# Nanobody design against a DUF721 domain-containing protein

The target was a DUF721 domain-containing protein from Pseudomonadota.

Target sequence: MAAPPKFPPTATVPRPLSIDQALHQSEPLARLGERLRDSAARLAAIVPVLPAGLVPHVRSGPVDETGWTLLAANPAVAAKLRQLVPTIDTTLQAKGWQATAIRVRIQPAGV

Starting nanobody, numbered sequentially along the chain: EVQLVESGGGLVQAGGSLRLSCVASGIISSNSIMAWYRQPPGNERDWVATIVGGIIHVADSVKGRFTVSRDNAKNTLYLQMNSLEPEDTATYYCWDFNRRIWGQGTLVTVSS

A model of the two together, with the target as the first chain:
Amino acid sequence: MAAPPKFPPTATVPRPLSIDQALHQSEPLARLGERLRDSAARLAAIVPVLPAGLVPHVRSGPVDETGWTLLAANPAVAAKLRQLVPTIDTTLQAKGWQATAIRVRIQPAGV
Amino acid sequence: EVQLVESGGGLVQAGGSLRLSCVASGIISSNSIMAWYRQPPGNERDWVATIVGGIIHVADSVKGRFTVSRDNAKNTLYLQMNSLEPEDTATYYCWDFNRRIWGQGTLVTVSS
């Protein structure tokens, strides 16, 4: 559960909002920020179960009501991630996340 | 071009302490996942610790002895290593999950 944001005290002259302040003042933007932090937190939590050689080829993807997406750089990485999904799921539940679908999608690295 | 540069390694006696630094050439956001890994001589690279936002994960083998912190103003990740043991001898690397880059590593040697 995230703490509510704090605004700067004694702001007597209008000034532009920081990105963090804008996110907290807008409900749709705040929800996006929470999902991004949740996605990053999930990846960080499962790092111990990822072989170090796999790590450069995995990115965290979206979290929504239906689950969490892991992004693989290529089909070989995707196959290895799919084999790890049961362990990843167990690891997340042990760390306090509710059981959810873990989807593996291919997204090539770099642009 | 973004680069990560580790420093602070060296030779230390068992029971000693070292503080490693990893300086990024670009801005590290609070949502960036940063990690420390280590590669003992002749072995595979092993996970040591991860930080994302204010949340820290640390490997069981170093829990209570190693801590991780981040100074976003300096774009620097730290690894404080206390009560060092010979088994901690390794090249230590930082890893940036968002940019998917490794640093070049800094060698830590722990002598008995």

Every structure and every shift in binding described here was computed, not measured.

1. With N31L, in CDR1, computed binding went up. The asparagine had only grazed target R37 and A40, whereas the leucine packed against L36 and R37 on the same target helix. A leucine and the aliphatic stem of an arginine offer a largely nonpolar surface, which probably suited a hydrocarbon side chain better than a polar amide. The L31 design became the parent.

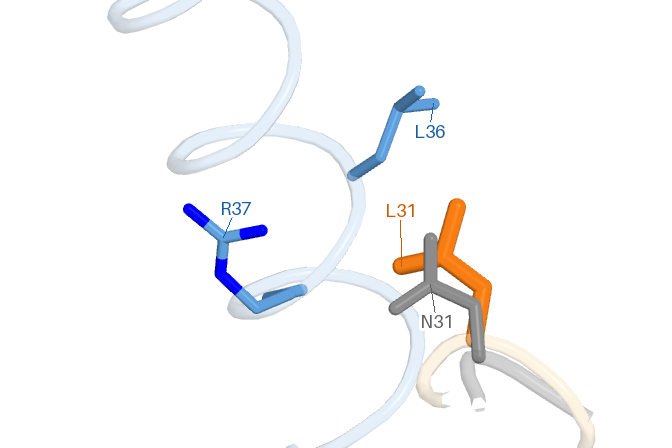
N31L beside target L36 and R37, with the old side chain in gray, the new one in orange and target residues in blue. Dashes in these pictures mark polar contacts in a single prediction; a bond that most other predictions lack is treated as absent in the text.

2. T50M, in CDR2, made predicted binding much weaker. The threonine had rested against target A44, but the methionine variant could not be placed on the target with confidence, so there were no new contacts to interpret. One possibility is that the space between the binder and the target helix was too shallow for a long side chain. T50 was kept.

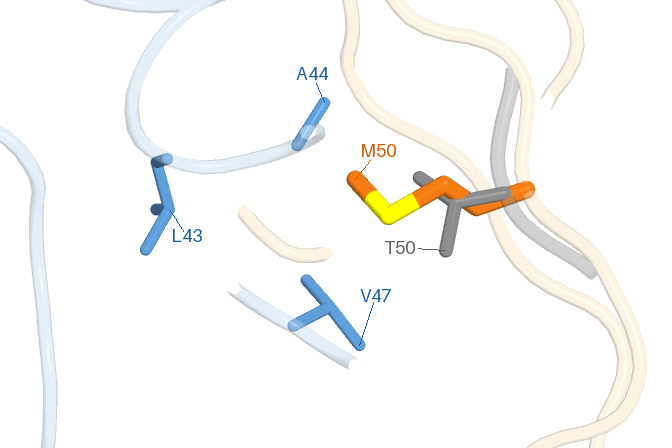
T50M superimposed on the parent's pose, with target L43, A44 and V47.

3. L31V reduced predicted binding. Valine packed against target L36 and R37, just as leucine had, so the contacts alone did not explain the loss. Valine is shorter and branches closer to the backbone, and it may have fitted the same surface less snugly. The parent retained L31.

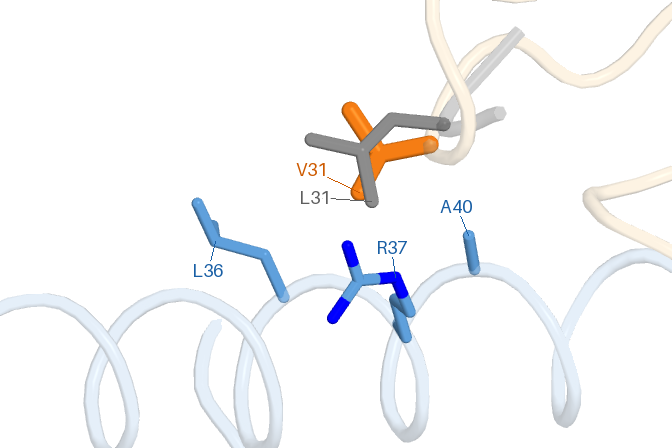
L31V with target L36, R37 and A40.

4. H57Y, in CDR2, was predicted to be deleterious. The histidine had lain against target A44 and A45 and made a hydrogen bond to target K95. Tyrosine kept both alanine contacts and packed against the lysine, but the hydrogen bond was gone. In this parent, the larger ring apparently did not make up for the lost polar interaction, and the change was dropped.

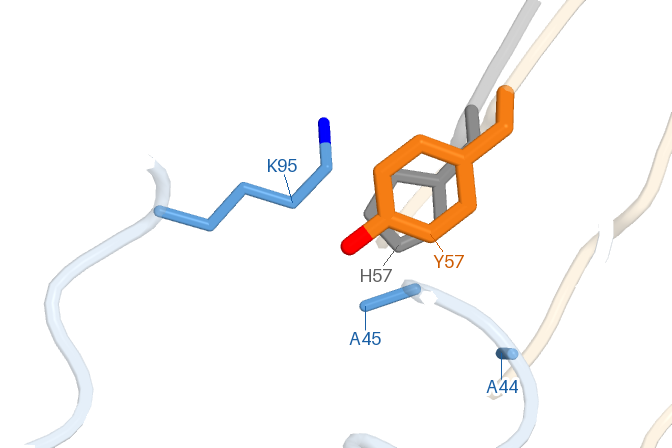
H57Y with target A44, A45 and K95.

5. After V52T, also in CDR2, computed binding went down sharply. Valine had covered target A40 and A44, one helical turn apart, and threonine held on to A44 alone. The two side chains have nearly the same shape, with a hydroxyl replacing a methyl, which pointed to polarity as the cause. Burying a hydroxyl costs it its bonds to water, and alanine side chains offer none in return. The parent stayed as it was.

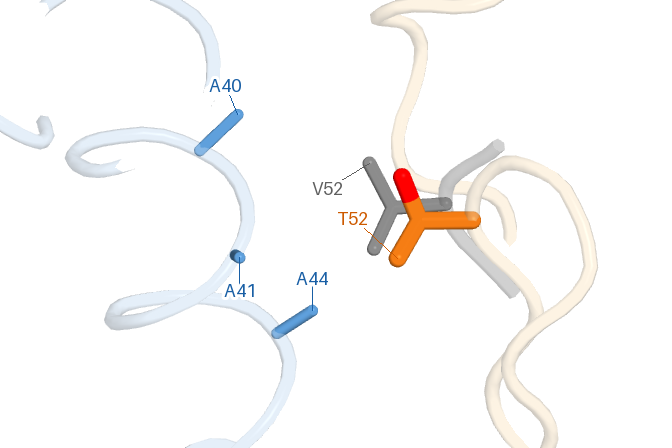
V52T with target A40, A41 and A44.

6. T50I and the CDR3 change R100D, made together, greatly reduced predicted binding. In the parent, T50 touched target A44, and R100 lay against target R59 despite their shared positive charge. Aspartate might have been expected to relieve that repulsion, but the variant had no reliable modelled placement in which to check. Crowding at binder position 50 would be consistent with trial 2, although the two effects could not be separated. Neither change was kept.

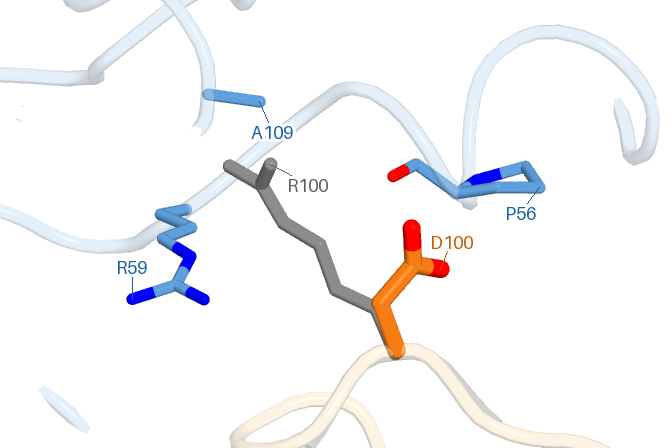
R100D superimposed on the parent's pose, with target P56, R59 and A109.

7. Predicted binding was weaker with I55T, in CDR2. The isoleucine had only brushed target A41, and the threonine made no persistent contact with the target. Losing so marginal a contact did not readily account for the result. I55 remained in the parent.

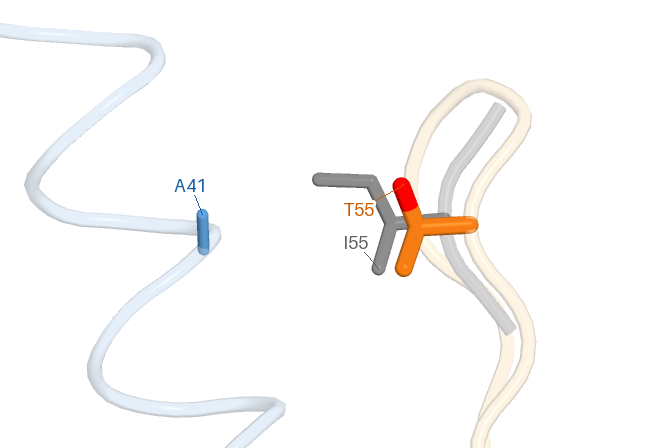
I55T with target A41.

8. V52F made predicted binding much stronger. Phenylalanine kept the valine's contacts with target A40 and A44 and added A41. Alanines leave a low, nonpolar patch on a helix, and the broad ring probably covered it more fully than valine could. Elsewhere, binder R100 gained hydrogen bonds to the backbone of target V55 and V58, suggesting that part of the benefit came from a better seating of the whole nanobody. This design became the parent.

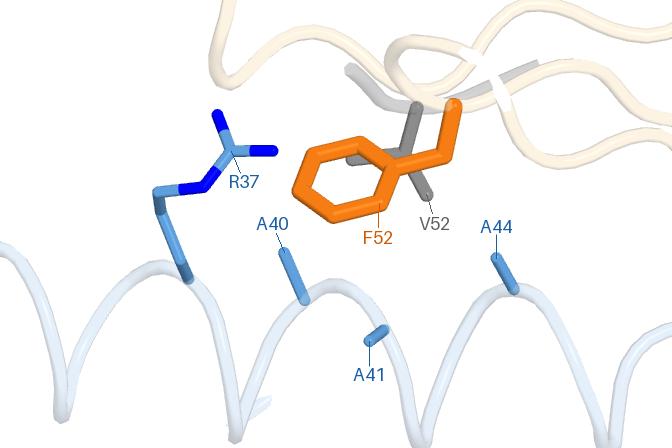
V52F with target R37, A40, A41 and A44.

9. The CDR3 pair W95L and R100Y was predicted to be strongly deleterious. Tryptophan had packed against target V55 and P56, while leucine reached only V55. The arginine had touched target R59 and hydrogen-bonded to the backbone of V55, P56 and V58; tyrosine lay against P56, V58 and R59 without those bonds. Binder F52 also lost its contact with target A44. Any of these losses could have contributed, and both changes were discarded.

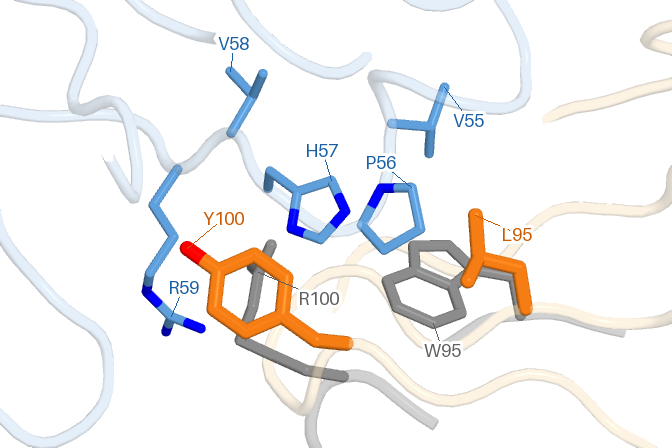
W95L and R100Y with target V55, P56, H57, V58 and R59.

10. When G53E and H57Y were combined in CDR2, predicted binding improved. The glycine had made no lasting target contact, whereas the glutamate packed against target R37 and formed a salt bridge with it. Tyrosine kept the histidine's packing against target A44, A45 and K95 but again gave up the hydrogen bond to the lysine. Given trial 4, the salt bridge was a plausible source of the gain, but G53E was not tested alone and the parent had since acquired F52. Both changes were carried forward.

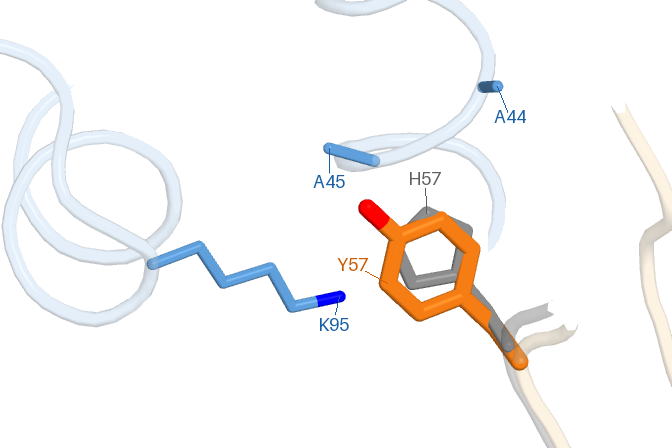
H57Y with target A44, A45 and K95.

11. The reversion F52V sent computed binding down steeply. In this parent the ring spanned target R37, A40, A41 and A44, and valine touched only A44. The binder's framework residue R45 also lost its contact with target A52. Together with trials 5 and 8, this suggested that binder position 52 needed both nonpolar character and enough bulk to cover the helix face. F52 stayed.

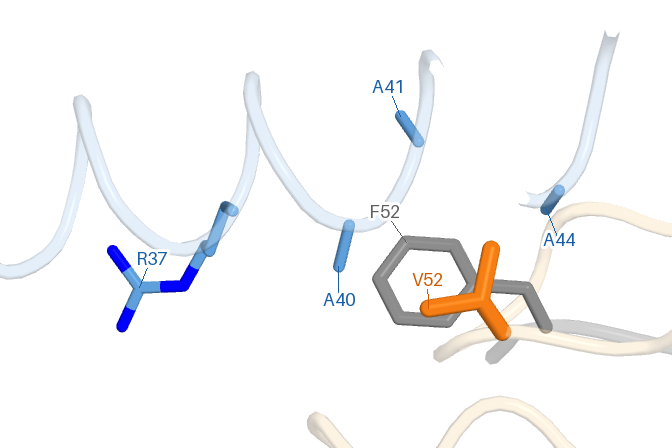
F52V with target R37, A40, A41 and A44.

12. R100Y on its own left predicted binding essentially unchanged. Of the arginine's hydrogen bonds to the backbone of target V55, P56 and V58, tyrosine retained the one to V58. It also packed against target P56, V58 and R59 and removed the positive charge next to R59, so the gains and losses may have cancelled. This cast suspicion on W95L in trial 9, although that trial had a different parent. R100 was kept.

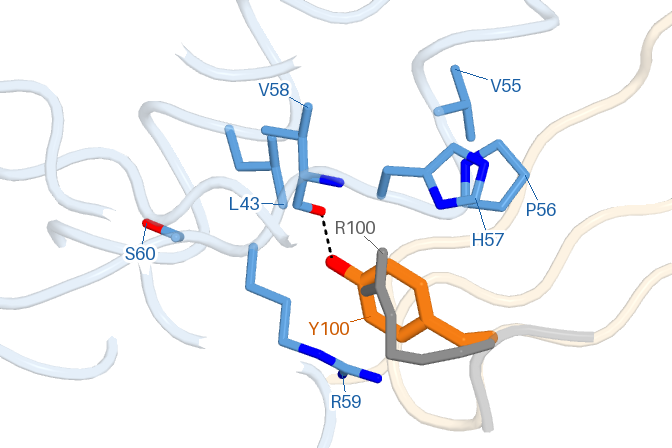
R100Y with target L43, V55, P56, H57, V58, R59 and S60.

13. With W95S and R100S together, predicted binding was weaker. Where tryptophan had covered target V55 and P56, S95 scarcely reached V55. S100 lost the arginine's bonds to the backbone of target V55 and V58, though it touched P56 and hydrogen-bonded to the P56 backbone and to R59. The loss of nonpolar cover at binder position 95 was a reasonable explanation, but the second serine could not be excluded. The parent took neither change.

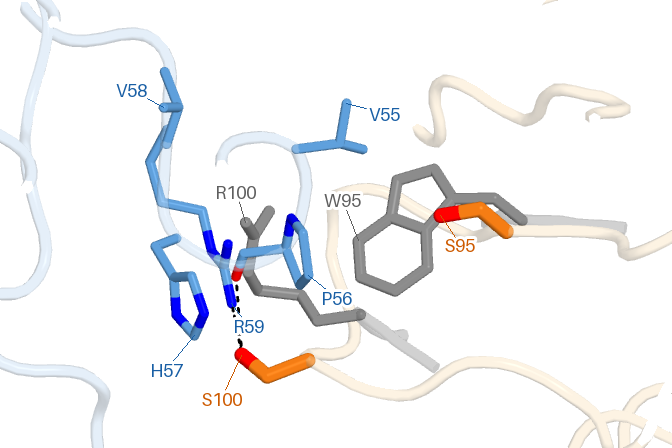
W95S and R100S with target V55, P56, H57, V58 and R59.

14. W95Y was predicted to be neutral. Tyrosine held the contact with target V55 but not the one with P56, and binder F97 no longer packed against target L43. Leucine had also touched only V55 in trial 9, so the contacts at this position did not distinguish the two. An aromatic ring may have filled the site better, though leucine and serine had each been tested only alongside another change. W95 remained.

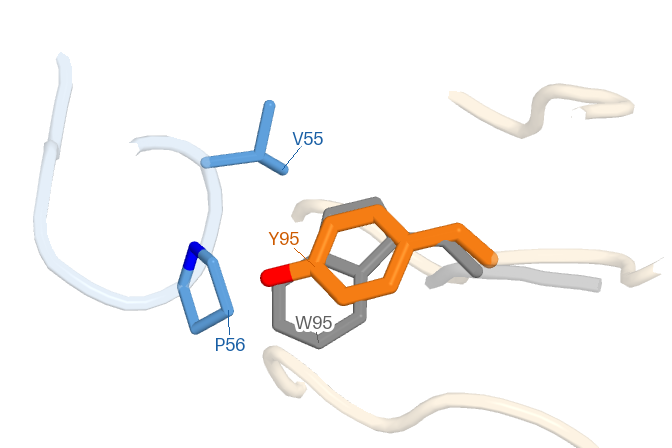
W95Y with target V55 and P56.

15. Computed binding held about level after Y57Q. The tyrosine's packing against target A44, A45 and K95 gave way to hydrogen bonds from glutamine to the A44 backbone and to K95. Nearby, binder T50 lost contact with target A44, and binder F52 with target R37. The new polar interactions seemed to compensate for the lost packing without surpassing it, and the parent kept Y57.

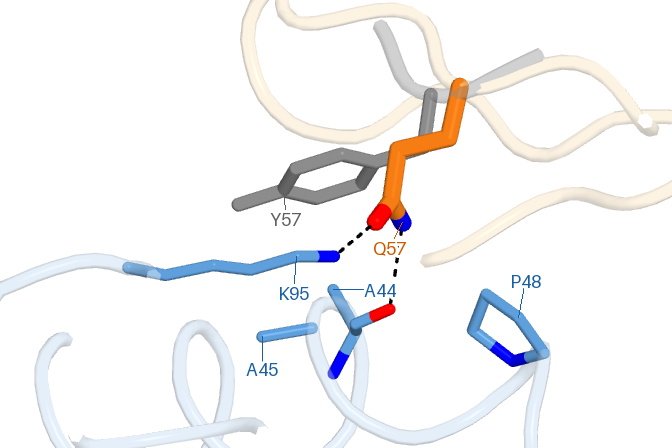
Y57Q with target A44, A45, P48 and K95.

16. L31I made no appreciable difference to predicted binding. In this parent the leucine packed against target R37 alone, and isoleucine made only glancing contact with it. Valine had been costly in trial 3, so either isoleucine's extra carbon was enough, or the position mattered less once binder F52 and E53 also engaged that arginine. L31 was retained.

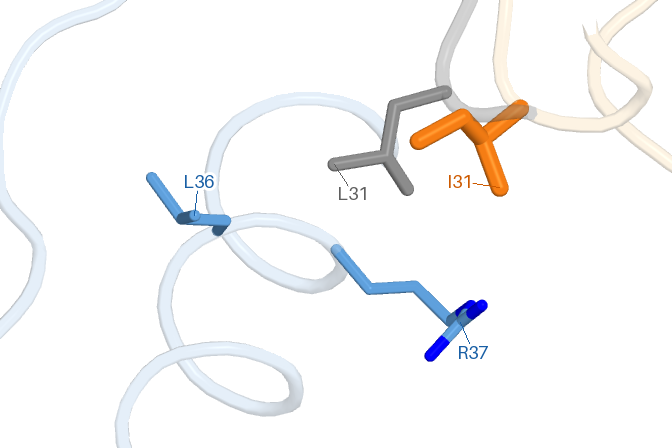
L31I with target L36 and R37.

17. I55R combined with R100Y was predicted to be neutral. Binder position 55 stayed at the margin of the interface, with isoleucine skimming target R37 and arginine skimming target A41 and W97. Y100 behaved as in trial 12, packing against target P56, V58 and R59 and keeping only the backbone hydrogen bond to V58. Since R100Y alone had also been neutral in this parent, I55R appeared to have little effect. Neither change was adopted.

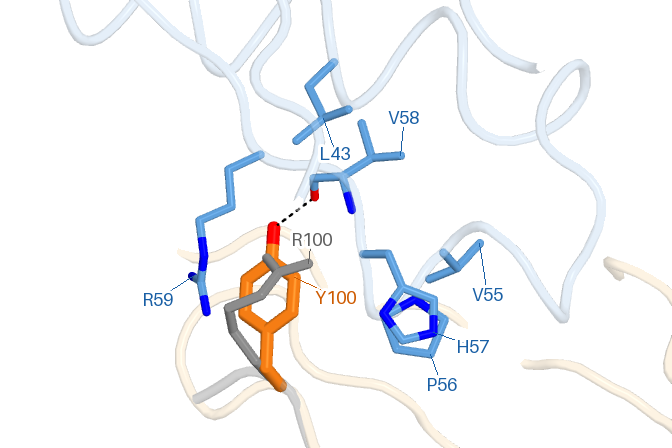
R100Y with target L43, V55, P56, H57, V58 and R59.

The best design was the one from trial 10, carrying N31L, V52F, G53E and H57Y. Its predicted binding was much stronger than that of the starting nanobody, and its interface was modelled with confidence.

Final sequence: EVQLVESGGGLVQAGGSLRLSCVASGIISSLSIMAWYRQPPGNERDWVATIFEGIIYVADSVKGRFTVSRDNAKNTLYLQMNSLEPEDTATYYCWDFNRRIWGQGTLVTVSS

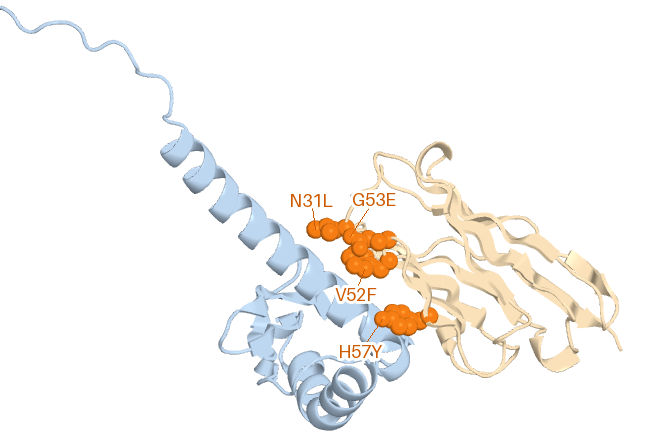
The final complex, with the target in pale blue, the binder in pale orange and the side chains that differ from the start as orange spheres.

Above all, the predictions favored nonpolar cover for the target's alanine-rich helix face at A40, A41 and A44. Phenylalanine at binder position 52 served far better than valine, and valine far better than threonine. Next to that patch, target R37 was well matched by leucine at binder position 31, where isoleucine was also tolerated, and by a salt-bridging glutamate at 53, whose benefit was seen only together with H57Y. Binder position 57, facing target K95, accepted either a packing tyrosine or a hydrogen-bonding glutamine in the final design, although histidine had outperformed tyrosine in an earlier parent.

Along target V55 to R59, the predictions favored an aromatic residue at binder position 95, either tryptophan or tyrosine, and an arginine or tyrosine at 100 that could hydrogen-bond to the target backbone. Binder I33, Y37, R45, W47 and F97 completed the interface, but they were never varied, so their preferences remained unknown.

The single changes to avoid, on these predictions, were a small or polar residue at binder position 52, methionine in place of T50, valine at 31 and threonine at 55. Isoleucine at 50 and leucine or serine at 95 were also disfavored, with less certainty, because each came with a change at position 100.